# Design review: an antibody Fv against acylphosphatase

The target, an acylphosphatase from Pseudomonadota: MEIRHLIITGRVQGVCYRASMTQEAQRLGVTGWVRNRHDGSVEAMIAGAPEAVAAQIAWSRSGPPAARVEQVAVEPGEGEYIGFTQLPTA

The starting Fv: VH: QVQLVQSGAEVKKPGASVKVSCKAFGYTFTYYLIHWVRQAPGQGLEWVGWINVANGQTNYAQKFQGRVTMTRDTSISTAYMELSRLRSDDTAVYYCARADVIDDVLDIWGQGTMVTVSS VL: DIQMTQSPSSVSASVGDRVTIACRASESISSYLNWYQQRPGKAPQLLIYAASSLQSGVPSRFSGSGSGTDFTLTINSLQPEDFATYYCQQNYRLPFTFGGGTKLEIK

The site spans a helical stretch of the target from E51 to S62, the loop residue R68, and strand residues including V69, E70, Q71 and V74. At the start, VH lies mainly against the helix, with VH W50, V101, I102 and D104 gathered around target R61, while CDR-L3 of VL meets target E70 and Q71.

All structures here are computed models, and the binding outcomes are predictions drawn from them, not measurements. Binder residues are marked VH or VL and numbered sequentially along each chain, not by an antibody scheme. Each step edits the incumbent, the best design so far, and its edits carry forward only if the variant takes that place.

## CDR-H2 beside the helix and loop

Step 1. Should VH N to M at position 52 and VH N to T at position 55 be made, predicted recognition of the target deteriorates sharply. VH N52 only grazes target A58 and W59, and VH N55 has no consistent contact. The variant cannot be placed reliably, so the contacts explain little and neither edit can be singled out.

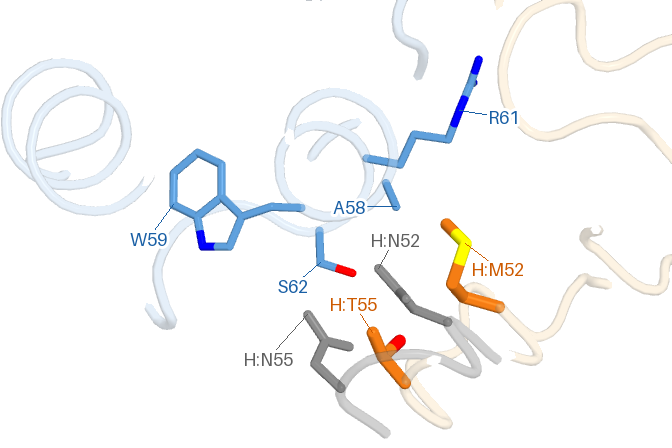
VH N to M at position 52 and N to T at position 55, with old side chains gray, new ones orange, and target A58, W59, R61 and S62 blue. Dashes in these pictures mark polar contacts in a single prediction; the text follows the consensus of the predictions, so the two can differ.

Step 2. Under VH N to W at position 59, the modelled interface becomes much stronger. The asparagine has no regular partner, whereas the tryptophan lies against target R68 and hydrogen bonds to the backbone of target V69. An indole offers reach, a flat face for an arginine and a hydrogen-bond donor, which plausibly accounts for the gain. Elsewhere, VH W50 now touches target S62, VH Q57 bonds to the backbone of target G63, and VL L94 rests against target E70. This variant becomes the incumbent.

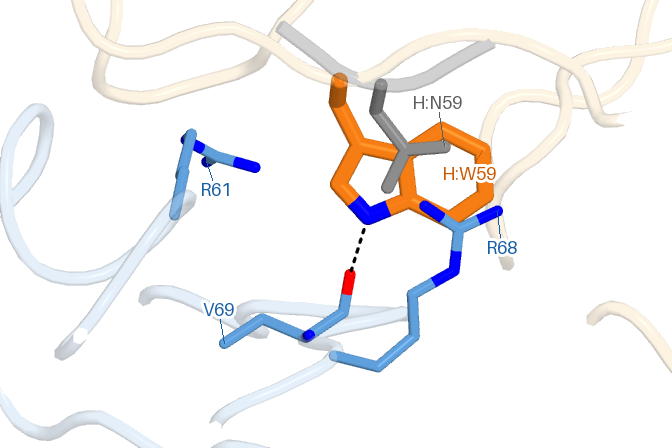
VH N to W at position 59, with target R61, R68 and V69.

## The polar side chains of the site

Step 3. When VL R to E at position 93 is introduced into the incumbent, predicted binding declines steeply. VL R93 lies against target E70, and the glutamate variant has no dependable pose. The likely cause is a negative charge replacing a positive one beside an acidic residue.

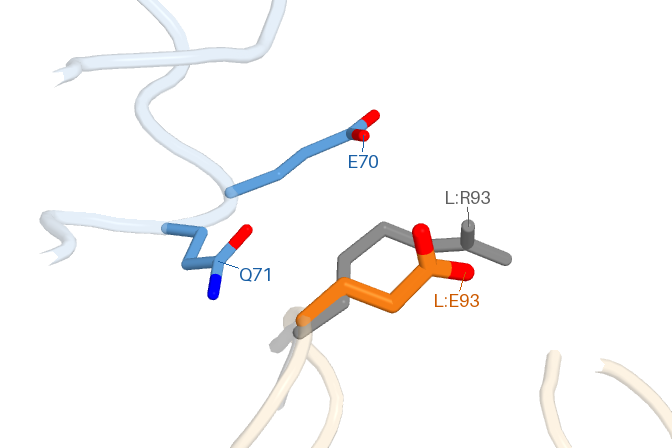
VL R to E at position 93, with target E70 and Q71.

Step 4. Provided VH D to N at position 104 is present, the binder's hold is expected to loosen greatly. The asparagine still touches target R61 but cannot form the aspartate's salt bridge. VH N52 gains a hydrogen bond to target S62, while VH W50 loses contact with that serine. Since the edit nearly preserves shape, the missing charge is the probable cause.

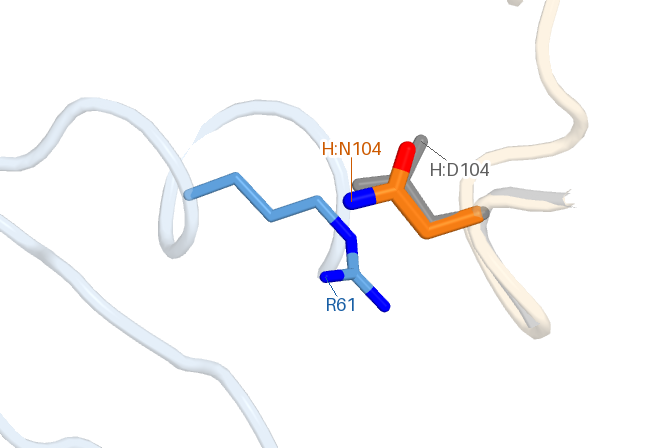
VH D to N at position 104, with target R61.

Step 5. In the variant with VL Y to I at position 92, the computed bond with the target is weaker than in the incumbent. VL Y92 both rests on target Q71 and hydrogen bonds to it through its own backbone. Isoleucine merely brushes target E70 and Q71, and losing both interactions at once may be what costs it.

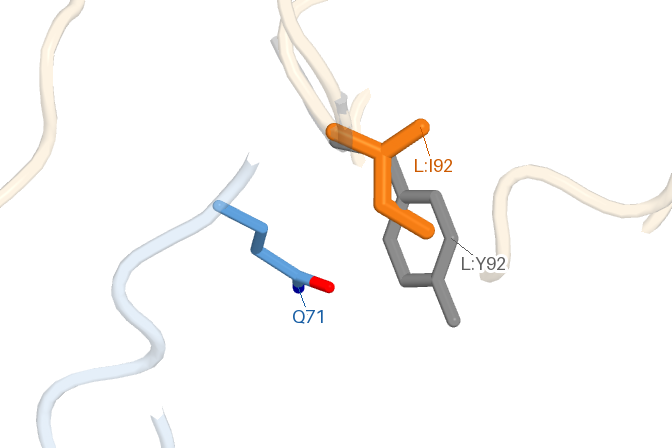
VL Y to I at position 92, with target Q71.

## VH along the helix

Step 6. If VH W to E at position 59 and VH V to S at position 101 are made, the Fv is predicted to bind far worse. In the incumbent, VH W59 engages target R68 and V69, while VH V101 covers target A54, I57 and A58. No reliable pose emerges for the variant. Both edits remove nonpolar surface, and either or both could be responsible.

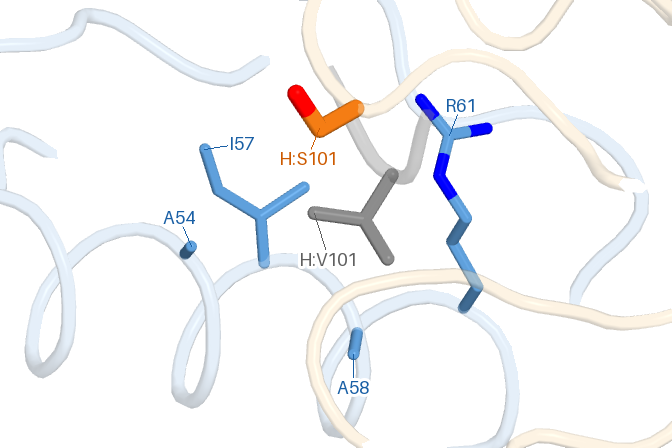
VH V to S at position 101, laid onto the earlier design's pose, with target A54, I57, A58 and R61.

Step 7. Should VH W to E at position 50 be made, modelled recognition deteriorates severely. VH W50 sits against target R61 and S62, and with glutamate the complex has no trustworthy arrangement. An acid might seem a natural partner for arginine, but this position appears to need the broad aromatic surface.

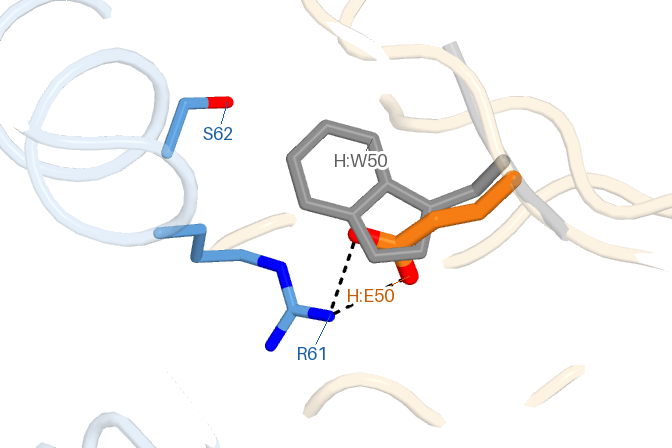
VH W to E at position 50, with target R61 and S62.

Step 8. Under VH N to I at position 52 and VH Q to N at position 57, the predicted interface becomes stronger. VH position 52 trades a hydrogen bond to the backbone of target A58 for packing against target A58 and R61. The shorter VH N57 stays against target S62 and bonds to it instead of to the backbone of target G63.

VH L33 also gains contact with target R61, while VH Y31, W50 and V101 lose target E51, S62 and I57, respectively. A closer fit to the helix may explain the gain, though neither edit is isolated. Both pass into the new incumbent.

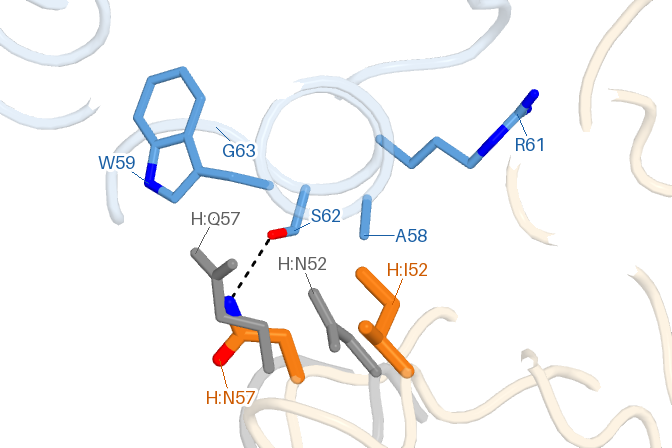
VH N to I at position 52 and Q to N at position 57, with target A58, R61, S62 and G63.

Step 9. When VH A to L at position 54 is introduced, predicted binding improves. The alanine makes no lasting contact, but leucine reaches target A55, presumably burying a little more nonpolar surface on the helix. This variant becomes the incumbent.

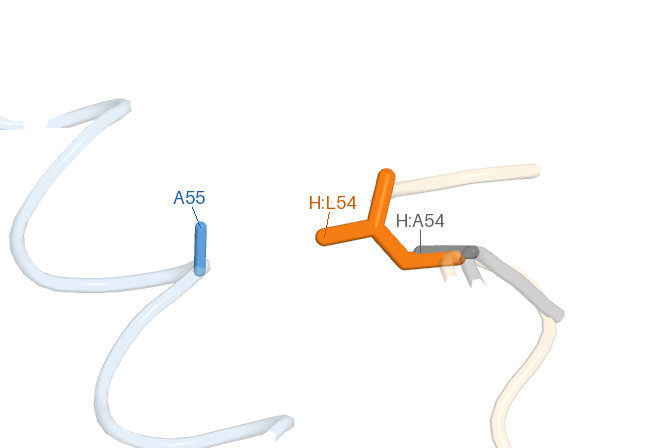
VH A to L at position 54, with target A55.

## Across the helix, loop and strands

Step 10. Provided VH W to N at position 59 and VL R to K at position 93 are present, the modelled hold loosens. VH N59 leaves target R68 and only skims target V69. VL K93 keeps the positive charge and the contact with target E70, although VL L94 stops packing there. The missing indole is the likelier cause, but this pair alone cannot show it.

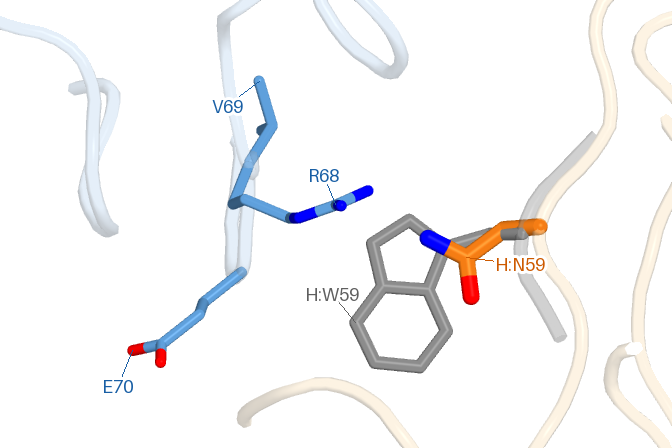
VH W to N at position 59, with target R68, V69 and E70.

Step 11. In the variant with VH I to Y at position 102 and VL Y to S at position 92, the predicted bond is about as strong as in the incumbent, which stays. VH Y102 exchanges target V74 for target R4, V53, A54 and I57 while keeping its backbone bond to target R61, and VH V101 regains target I57. VL S92 retains its backbone bond to target Q71 without the packing. The edits may offset each other, or both may be neutral.

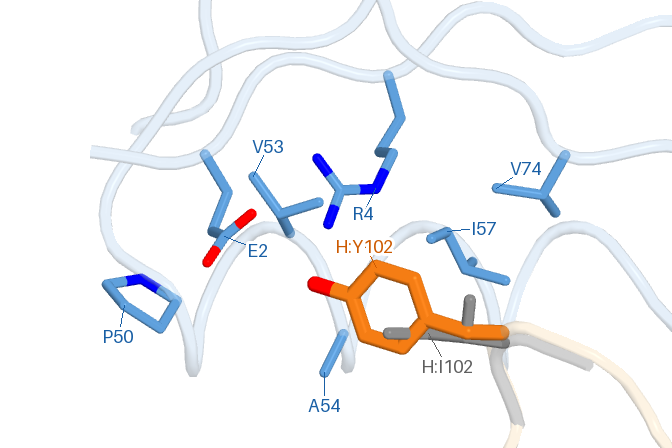
VH I to Y at position 102, with target R4, V53, A54, I57 and V74.

Step 12. If VH N to T at position 57 and VH V to Q at position 101 are made, the Fv is expected to bind much worse. VH N57 bonds to target S62 and VH V101 covers target A54 and A58, but the variant's placement is uncertain. Glutamine may suit those alanines poorly, or threonine may miss the serine.

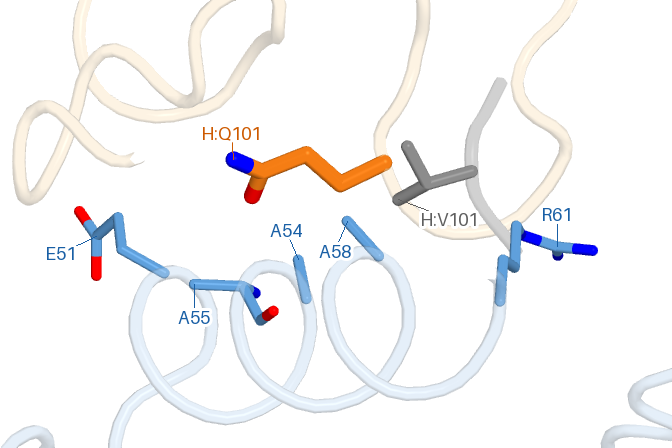
VH V to Q at position 101, with target A54, A55, A58 and R61.

Step 13. Should VH I to P at position 52 and VH W to P at position 59 be made, computed recognition deteriorates greatly. The pose shifts, leaving VH P52 without a stable contact and VH P59 just grazing target S62. VH L33 moves from target R61 to A58, VH L54 leaves target A55, and VH N57 loses its bond to target S62. Besides removing contacting side chains, the prolines may distort CDR-H2.

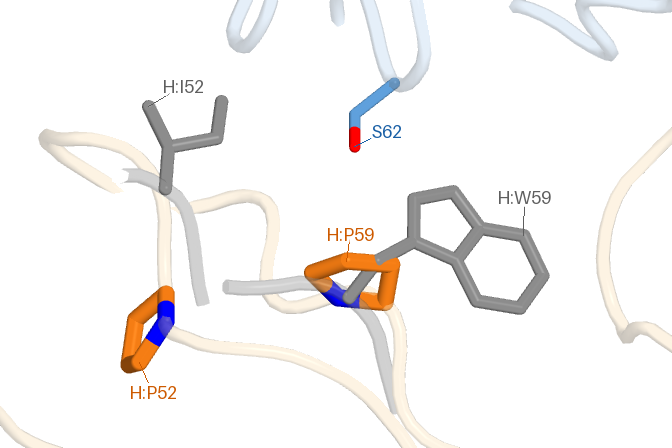
VH I to P at position 52 and W to P at position 59, with target S62 and the old binder laid onto the new pose.

Step 14. Under VH W to N at position 59 alone, the predicted interface becomes weaker. The contact with target R68 and the hydrogen bond to target V69 give way to a faint touch on that valine. This edit could therefore account for the decline in step 10 without any help from the lysine.

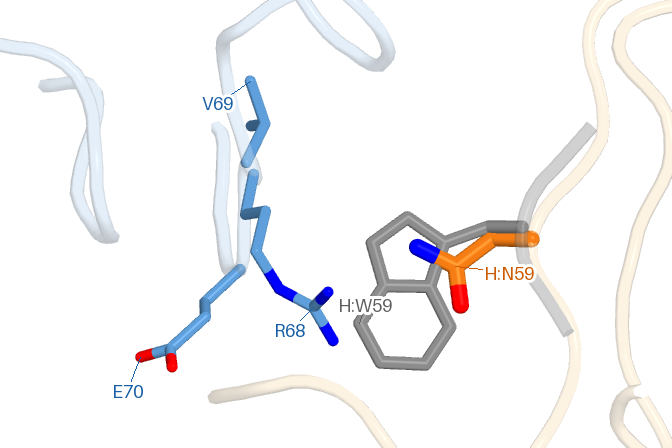
VH W to N at position 59, with target R68, V69 and E70.

## Around target R61, E70 and Q71

Step 15. When VH D to A at position 104 is introduced, modelled binding declines sharply. Alanine forms no salt bridge and scarcely reaches target R61, and VL Y92 loses its backbone bond to target Q71. Together with step 4, this points to the carboxylate as the feature that matters.

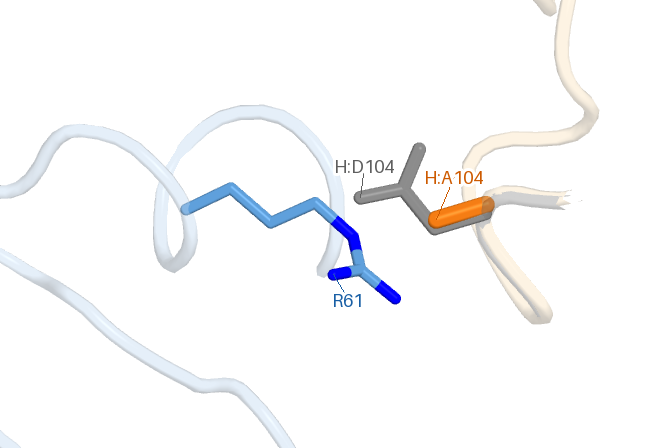
VH D to A at position 104, with target R61.

Step 16. Provided VL R to Y at position 93 is present, the hold is predicted to loosen. Tyrosine touches target T9 and Q71 as well as the arginine's partner, target E70. The wider contact apparently fails to make up for the positive charge.

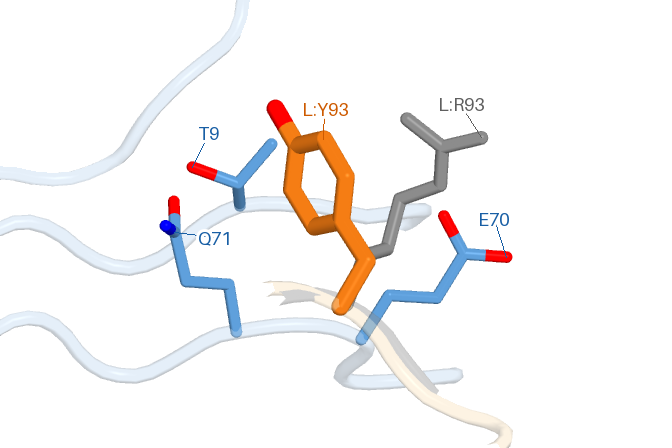
VL R to Y at position 93, with target T9, E70 and Q71.

Step 17. In the variant with VL Y to F at position 92, the computed bond is about as strong as in the incumbent, which is retained. Phenylalanine stays against target Q71, although the backbone hydrogen bond is no longer seen. The tyrosine hydroxyl seems dispensable.

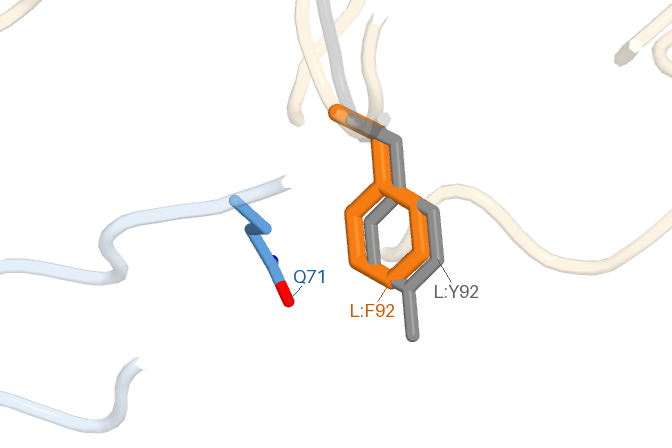
VL Y to F at position 92, with target Q71.

Step 18. If VH W to N at position 59 and VL R to E at position 93 are made, the Fv is predicted to bind far worse. VH N59 again only skims target V69, while VL E93 sits against target E70. The drop exceeds that of step 14, consistent with added repulsion between the glutamates.

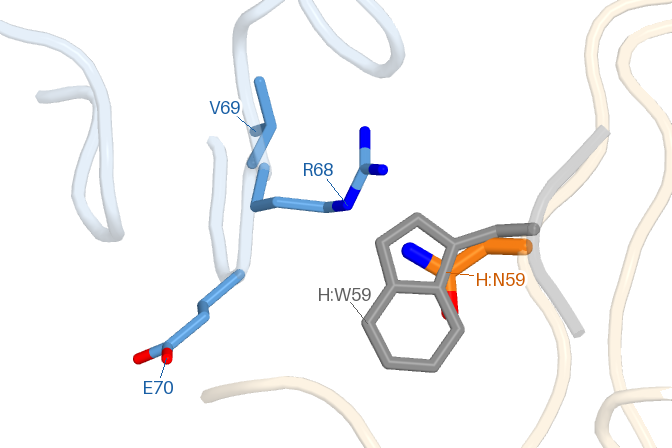
VH W to N at position 59, with target R68, V69 and E70.

## The whole interface

The best design overall is the incumbent from step 9: VH: QVQLVQSGAEVKKPGASVKVSCKAFGYTFTYYLIHWVRQAPGQGLEWVGWIIVLNGNTWYAQKFQGRVTMTRDTSISTAYMELSRLRSDDTAVYYCARADVIDDVLDIWGQGTMVTVSS VL: DIQMTQSPSSVSASVGDRVTIACRASESISSYLNWYQQRPGKAPQLLIYAASSLQSGVPSRFSGSGSGTDFTLTINSLQPEDFATYYCQQNYRLPFTFGGGTKLEIK

It differs from the start by VH I52, L54, N57 and W59, all in CDR-H2. Its interface is modelled with confidence, and its predicted binding is far better than that of the starting Fv.

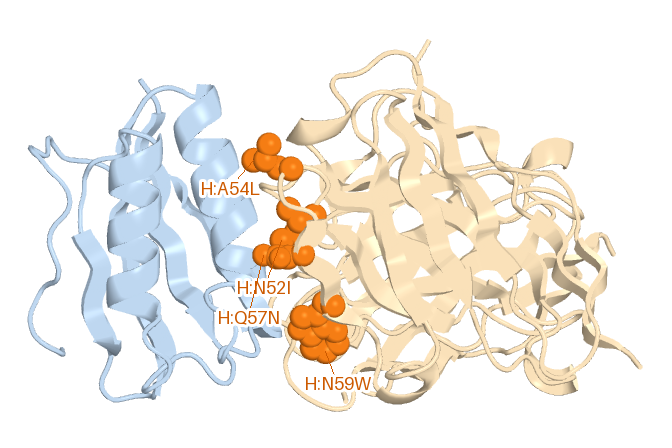
The whole final complex, with the target pale blue, the binder pale orange and the side chains that differ from the start as orange spheres.

The predictions favor a binder that surrounds target R61, with an acid at VH 104, tryptophan at VH 50 and backbone hydrogen bonds from VH 101 and 102. They also favor tryptophan at VH 59 for target R68 and V69, and leucine at VH 54 for target A55. Isoleucine at VH 52, asparagine at VH 57 and valine at VH 101 appear to suit the helix, though that evidence comes from paired edits. On the strand, they favor a positive side chain at VL 93 beside target E70, and accept tyrosine or phenylalanine at VL 92 against target Q71.

The changes to avoid, by the same predictions, are neutralizing VH 104, putting glutamate at VH 50 or VL 93, placing isoleucine at VL 92, and introducing prolines together at VH 52 and 59. Touching more of the target does not by itself improve predicted binding, particularly when it costs a complementary charge.